The binder covers a largely helical surface of a macro domain-containing protein, where exposed leucine, isoleucine and tyrosine side chains lie among several glutamates. It is a 94-residue minibinder, and it meets this surface with two helices.

Target sequence: MIIDTVKGDLIALFKQGNGHLIHGCNCFHTMGAGIAAKIAKEFPQALEIDKQTSRGKVEKLGGFSVWTHQVNGYNWCGVNLYTQFRPGPNAEYGAILKGFEALNDVFEGAIQPFYIPKIGCGIGGLEWECVEEIINIATPDINIVVVEYDK

Starting binder: SEEQLRQLREELRALKRETKPKYKVLRKEENAIKRQLAAVRKAQKNDDEDNPTPEQKAIKKELEVVWEEIWILIKSFDAKVKYIHKPNKEVRAQ

A model of the two together, with the target as the first chain:
């Protein structure tokens, strides 16, 4: 569940090599806007792994794919969370619930936190008050740190 | 307000309790059908998704039904969360 909220740069924090990263994605292999575009630029493997999944299929919604980034000889997970079917203001609360529950089951026992933006909010069109509570309900067994953009 | 936020949490927890058993049943069905499809693909030595055998096609159709049910459940949850969250207090007061 969410254990802290910090101000900063999500990508810079992930690059420190002390935690994992989760970001929201659509189901159409586009990382063209917002934080997803920055992640695809800094970590080409994020989009490469996404492109190894199906395109435009409803089965992706509420799932995820995993890529890695190496820091100081250790691999850290980056997670493409499929929070919306189509690009734009189309994030789904149910997809966030399903995806975070699945992440909690897979990563139960992880010592290091998962850094997240306010997933599904802004371009995705969801309200953080709802998303925050859904994440906390879904993830009793992993630690999450929300990173608010400081600038 | 703090009182509105607490009520939101309680409503979302209740909605999750209603939804989670339905989702668990569908996920269990999905996994069973996926295992069946994988076993048939292995036995028939055919992993070509573009040219499935008749048996593989029938199993994949069952899987697509379960995916549609999961998608309907996701959309229903999303609609209920939007109804619960008070950007439209006038609508809720009805």
């Amino acid at each position: 569940m969410i254990i802290d909220t910090v101000k900063g740069d999500l990508i810079a924090l992930f690059k420190q090599g002390n935690g994992h990263l989760i970001h929201g994605c659509n189901c159409f292999h586009t990382m063209g806007a917002g934080i997803a575009a920055k992640i695809a630029k800094e970590f080409p493997q994020a989009l490469e792994i996404d492109k190894q999944t199906s395109r435009g299929k409803v089965e992706k919604l509420g799932g995820f794919s995993v890529w890695t980034h190496q820091v100081n000889g250790y691999n850290w997970c980056g997670v493409n969370l499929y929070t919306q079917f189509r690009p734009g203001p189309n994030a789904e609360y149910g997809a966030i619930l399903k995806g975070f529950e699945a992440l909690n089951d897979v990563f139960e026992g992880a010592i290091q936190p998962f850094y997240i933006p306010k997933i599904g909010c802004g371009i995705g069109g969801l309200e953080w008050e709802c998303v925050e509570e859904i994440i906390n309900i879904a993830t009793p067994d992993i630690n999450i740190v929300v990173v608010e953009y400081d600038k | 307000s703090e009182e509105q936020l607490r009520q939101l949490r309680e409503e979302l927890r209740a909605l999750k309790r209603e939804t989670k058993p339905k989702y668990k049943v569908l996920r269990k069905e999905e996994n069973a059908i996926k295992r069946q499809l994988a076993a048939v693909r292995k036995a028939q030595k055919n992993d070509d998704e573009d040219n499935p055998t008749p048996e593989q096609k029938a199993i994949k159709k069952e899987l697509e039904v379960v995916w549609e049910e999961i998608w309907i459940l996701i959309k229903s949850f999303d609609a209920k969360v939007k109804y619960i969250h008070k950007p439209n207090k006038e609508v809720r007061a009805q």

All structures and effects described here come from computational prediction, and none has been checked by experiment.

## Candidate 1: F77M/D78K/K82L

On the binder's second helix, Phe77 lies against target Tyr93, Gly94, Leu97 and Ile134. Asp78 sits by target Glu92 and hydrogen-bonds to the backbone of Tyr93, a residue that binder Lys82 also touches. For the F77M/D78K/K82L variant, we'd expect binding to be far weaker than the starting design's. The complex can no longer be placed reliably, so we cannot tell which change matters.

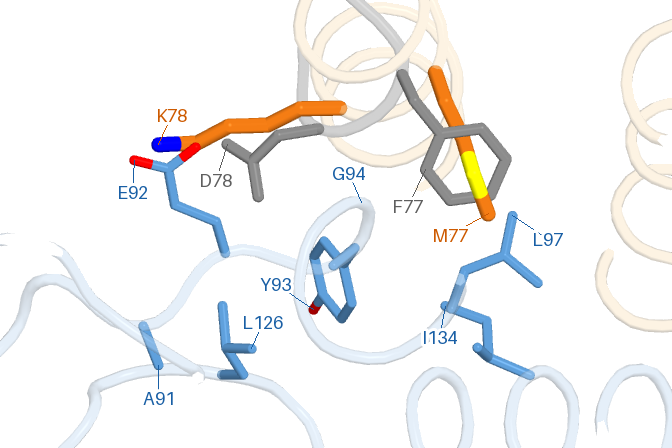
F77M and D78K near target Glu92, Tyr93, Leu97 and Ile134, with old side chains gray, new ones orange and target residues blue. These views use one predicted model apiece and draw its polar contacts as dashes; the text counts only contacts that most of the models share.

## Candidate 2: L12N/K16R/Y23A

On the first helix, Leu12 touches target Glu133 and Tyr23 touches target Lys98, while Lys16 lies along target Leu97 and Ile137 and pairs with Glu101. The L12N/K16R/Y23A mutant should bind far less avidly than the starting design, which remains the current lead. No dependable binding mode emerges; trimming two bulky side chains may remove too much packing.

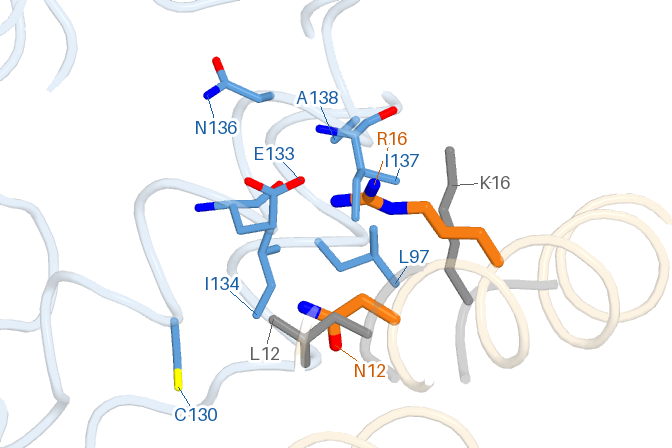
K16R and L12N, laid onto the earlier design's pose, near target Leu97, Glu133 and Ile137.

## Candidate 3: Y23F

Here binder Tyr23, resting on target Lys98, loses only its hydroxyl. It would seem that Y23F leaves predicted affinity higher, and it becomes the current lead. Phe23 keeps the same partner, so the contacts don't explain the gain, though a plain ring may better suit the lysine's hydrocarbon stem.

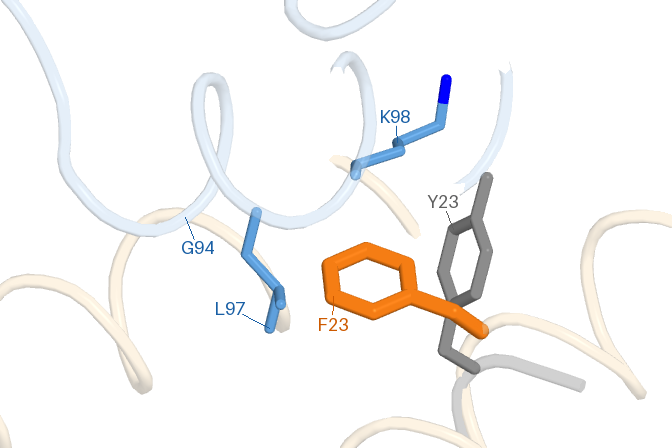
Y23F beside target Gly94, Leu97 and Lys98.

## Candidate 4: R9N/K20Y/I70L

Binder Arg9 forms a salt bridge with target Glu133, while Lys20 and Ile70 touch target Glu101 and Lys98, respectively. As a result of R9N/K20Y/I70L, computed affinity falls sharply. Leu70 keeps its partner and Tyr20 adds target Leu97, but Asn9 cannot maintain the salt bridge. Target Glu101 also switches its pairing from binder Lys16 to Arg27. Disturbed charge pairing may contribute, though no change is isolated.

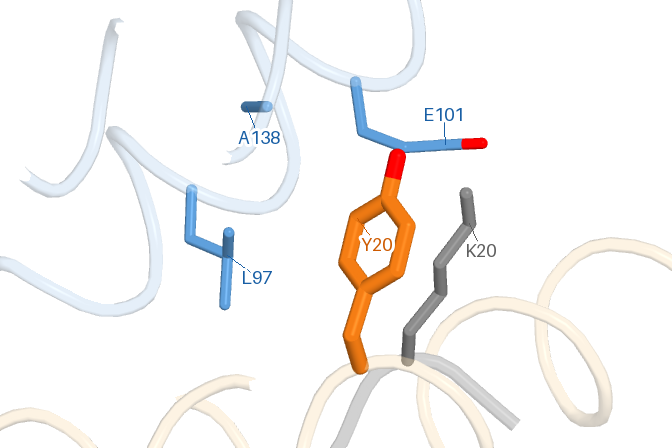
K20Y beside target Leu97, Glu101 and Ala138.

## Candidate 5: K16I

Binder Lys16 runs past target Leu97 and Ile137 to pair with Glu101. For the K16I variant, we'd expect much stronger binding than the current lead's, and the change is carried forward. Ile16 gives up the salt bridge and nestles among target Leu97, Glu133, Ile134 and Ile137, while binder Arg13, Arg17 and Thr19 gain contacts nearby. This mostly nonpolar patch probably prefers a branched hydrocarbon to a charged side chain.

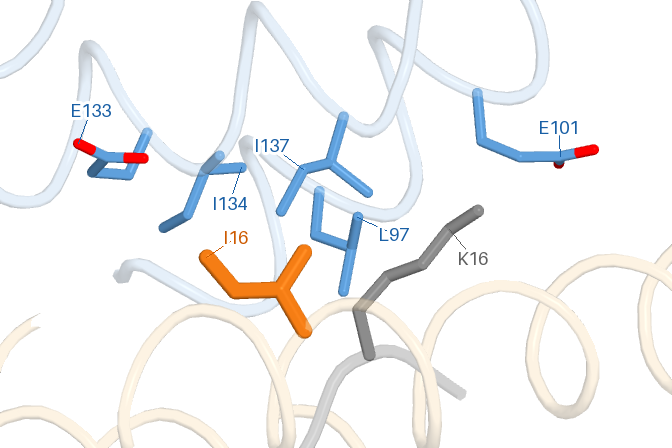
K16I among target Leu97, Glu101, Glu133, Ile134 and Ile137.

## Candidate 6: W71Y

Trp71, on the second helix, leans on target Val58 and Leu61. The W71Y mutant should bind about as the current lead does, and is not adopted. Tyr71 reaches both residues, suggesting that the smaller ring is sufficient.

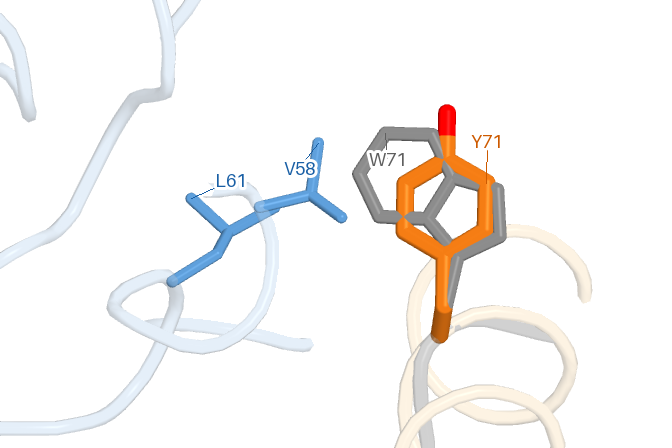
W71Y beside target Val58 and Leu61.

## Candidate 7: W67Q

One helical turn away, binder Trp67 rests against target Glu59. It would seem that W67Q leaves modelled affinity roughly where it was, so the current lead stands. Gln67 still meets the glutamate, a contact that apparently needs no aromatic ring.

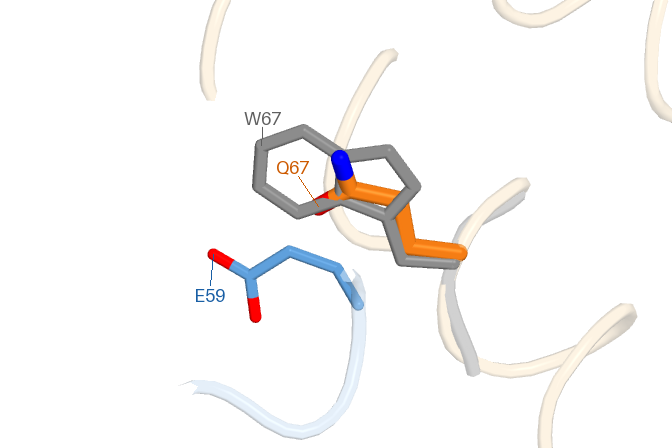
W67Q beside target Glu59.

## Candidate 8: P54E/W71Y/I74R

Binder Pro54 has no lasting contact, Trp71 covers target Val58 and Leu61, and Ile74 touches target Leu61, Glu92 and Gly94. With P54E/W71Y/I74R, predicted affinity holds, and the current lead stays. Arg74 forms a salt bridge with target Glu92, but neither Tyr71 nor Glu54 engages the target steadily. The new charge pair and the lost packing may offset each other.

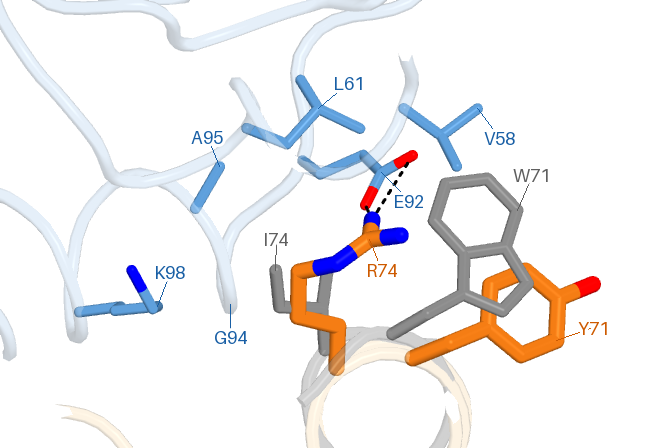
I74R and W71Y near target Val58, Leu61, Glu92 and Gly94.

## Candidate 9: F23E

In the current lead, Phe23 spreads over target Gly94, Leu97 and Lys98. For F23E, we'd expect binding to be weaker. Glu23 loses that packing and sits close to target Glu101. Uncovering nonpolar surface and bringing like charges together probably both cost something, even though binder Lys20 gains a salt bridge with that target glutamate.

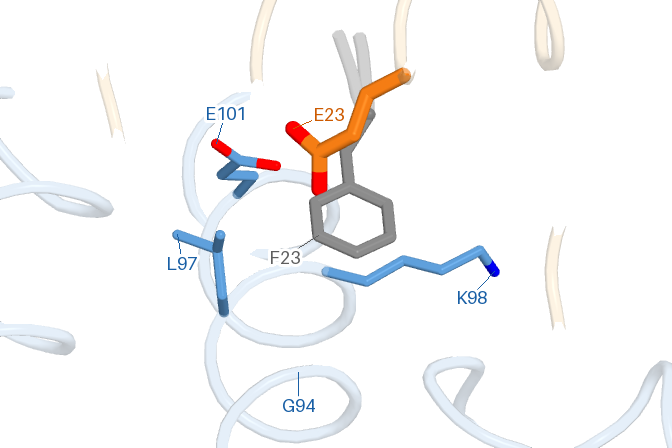
F23E near target Gly94, Leu97, Lys98 and Glu101.

## Candidate 10: L12S/I16M/K20Y

Binder Leu12 touches target Cys130 and Glu133, and Ile16 occupies the nonpolar patch. Lys20 stretches across target Leu97, Glu101, Ile137 and Ala138, hydrogen-bonding to the Ile137 backbone. The L12S/I16M/K20Y mutant should bind less avidly than the current lead. Ser12 makes no lasting contact, Met16 misses target Leu97, and Tyr20 lacks the hydrogen bond. Any of these losses could contribute.

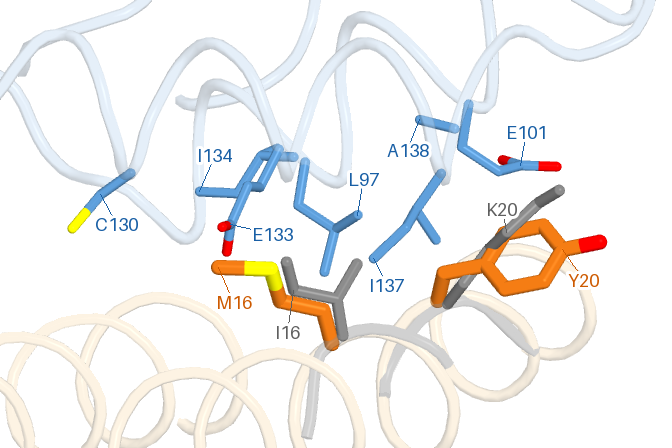
K20Y and I16M near target Leu97, Glu101, Ile134 and Ile137.

## Candidate 11: P21G/F77L/V91L

Binder Pro21 and Val91 have no steady partners, whereas Phe77 sits on target Tyr93, Gly94, Leu97 and Ile134. It would seem that P21G/F77L/V91L leaves predicted affinity about level, and the current lead is retained. Leu77 keeps only target Gly94 and Leu97, while binder Lys24 gains a salt bridge with target Glu101. A smaller hydrophobe may suffice here, or gains elsewhere may mask its cost.

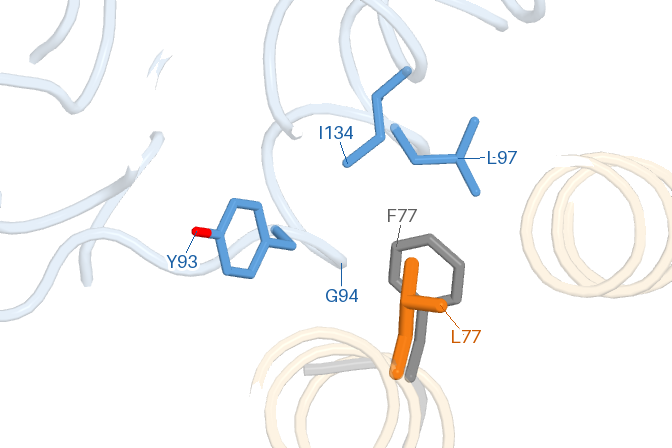
F77L among target Tyr93, Gly94, Leu97 and Ile134.

## Candidate 12: W67N

Binder Trp67, against target Glu59, now gives way to a short amide. After W67N, computed affinity holds, leaving the current lead in place. Asn67 preserves the contact, as glutamine does, so side-chain size seems to matter little here.

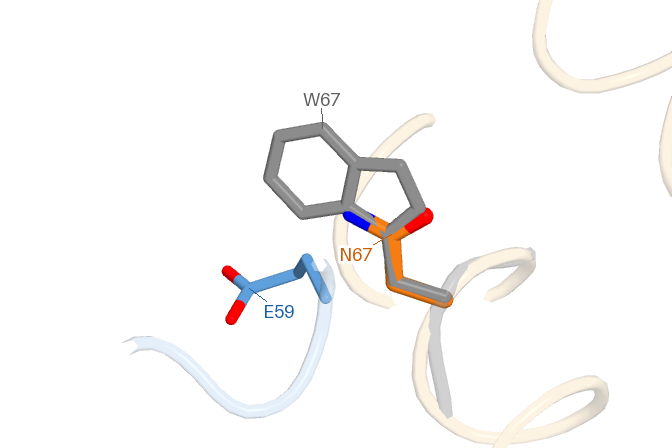
W67N beside target Glu59.

## Candidate 13: I74R

This time binder Ile74, touching target Leu61, Glu92 and Gly94, changes alone. For the I74R variant, we'd expect binding on par with the current lead's, so it is set aside. Arg74 again pairs with target Glu92, while binder Trp71 loses target Val58 and Leu61. The arginine appears to gain its salt bridge at the expense of neighbouring packing.

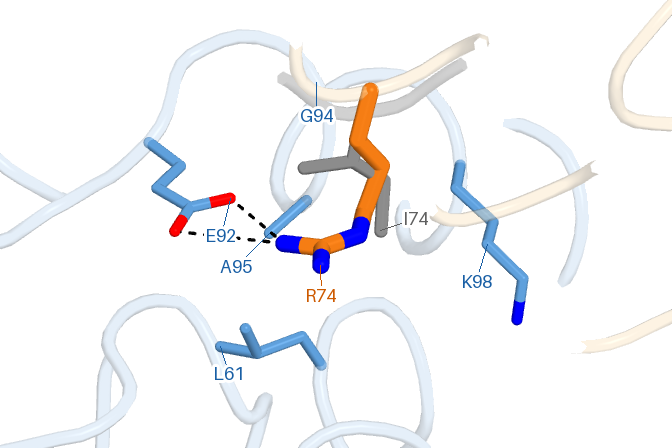
I74R near target Leu61, Glu92 and Gly94.

## Candidate 14: I74S

The same isoleucine, between target Leu61, Glu92 and Gly94, becomes a small polar residue. The I74S mutant should bind much as the current lead does, and does not replace it. Ser74 only grazes target Glu92, Gly94 and Ala95, but binder Asp78 is no longer close to the like-charged Glu92. Either packing here contributes little, or reduced repulsion compensates.

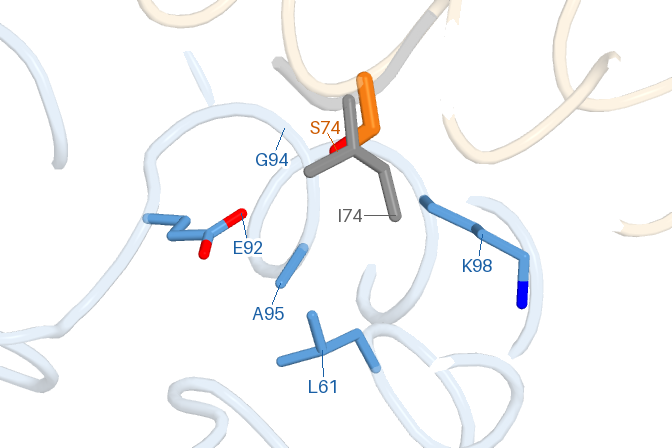
I74S near target Leu61, Glu92, Gly94 and Ala95.

## Candidate 15: W71Y/P87K/N88I

Binder Trp71 lies on target Val58 and Leu61, while Pro87 and Asn88, late in the second helix, have no consistent contacts. It would seem that W71Y/P87K/N88I leaves predicted affinity higher, and all three changes are kept. Tyr71 retains both partners, Lys87 stays free, and Ile88 just brushes target Glu129. Because W71Y alone is neutral, the gain probably involves the other changes. The contacts hardly explain it, though removing a proline might steady the helix.

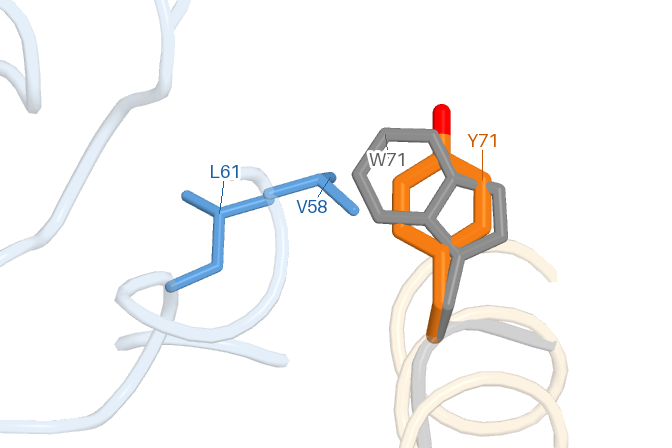
W71Y against target Val58 and Leu61.

## The final design

The best design overall carries K16I/Y23F/W71Y/P87K/N88I and is predicted to bind far more strongly than the start, with a confidently modelled interface.

Final binder: SEEQLRQLREELRALIRETKPKFKVLRKEENAIKRQLAAVRKAQKNDDEDNPTPEQKAIKKELEVVWEEIYILIKSFDAKVKYIHKKIKEVRAQ

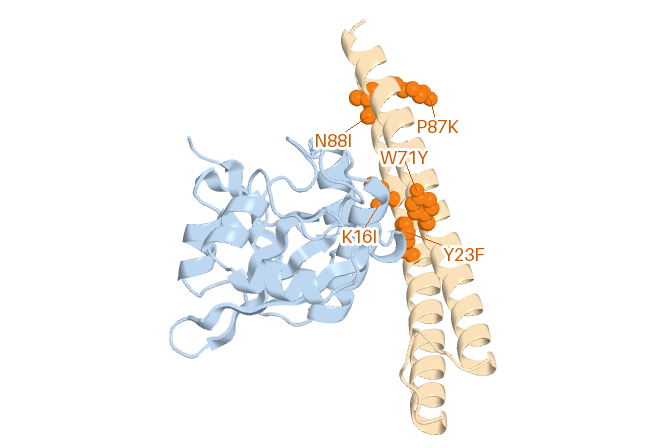
The whole final complex, with the target pale blue, the binder pale orange and side chains that differ from the start shown as orange spheres.

The predictions favor a binder that covers the target patch around Gly94, Leu97, Ile134 and Ile137 with nonpolar side chains. The clearest preferences are isoleucine over lysine at binder position 16, and phenylalanine over tyrosine or glutamate at 23. Binder Leu12 and Phe77 extend this core, although the evidence for them comes from combined changes, and leucine may serve at 77.

Around the core, the favored design meets the target's acidic residues with binder Arg9, Arg13, Lys24, Arg27, Lys75 and Arg92, and hydrogen-bonds to the target backbone through Lys20 and Asp78. Binder positions 67 and 74 accept quite different side chains, and 71 takes tryptophan or tyrosine. The models disfavor an acid at 23, next to target Glu101, and combinations that put small polar residues at 9 or 12, or replace 77, 78 and 82 together. An added salt bridge brings no predicted benefit here when it comes with lost packing.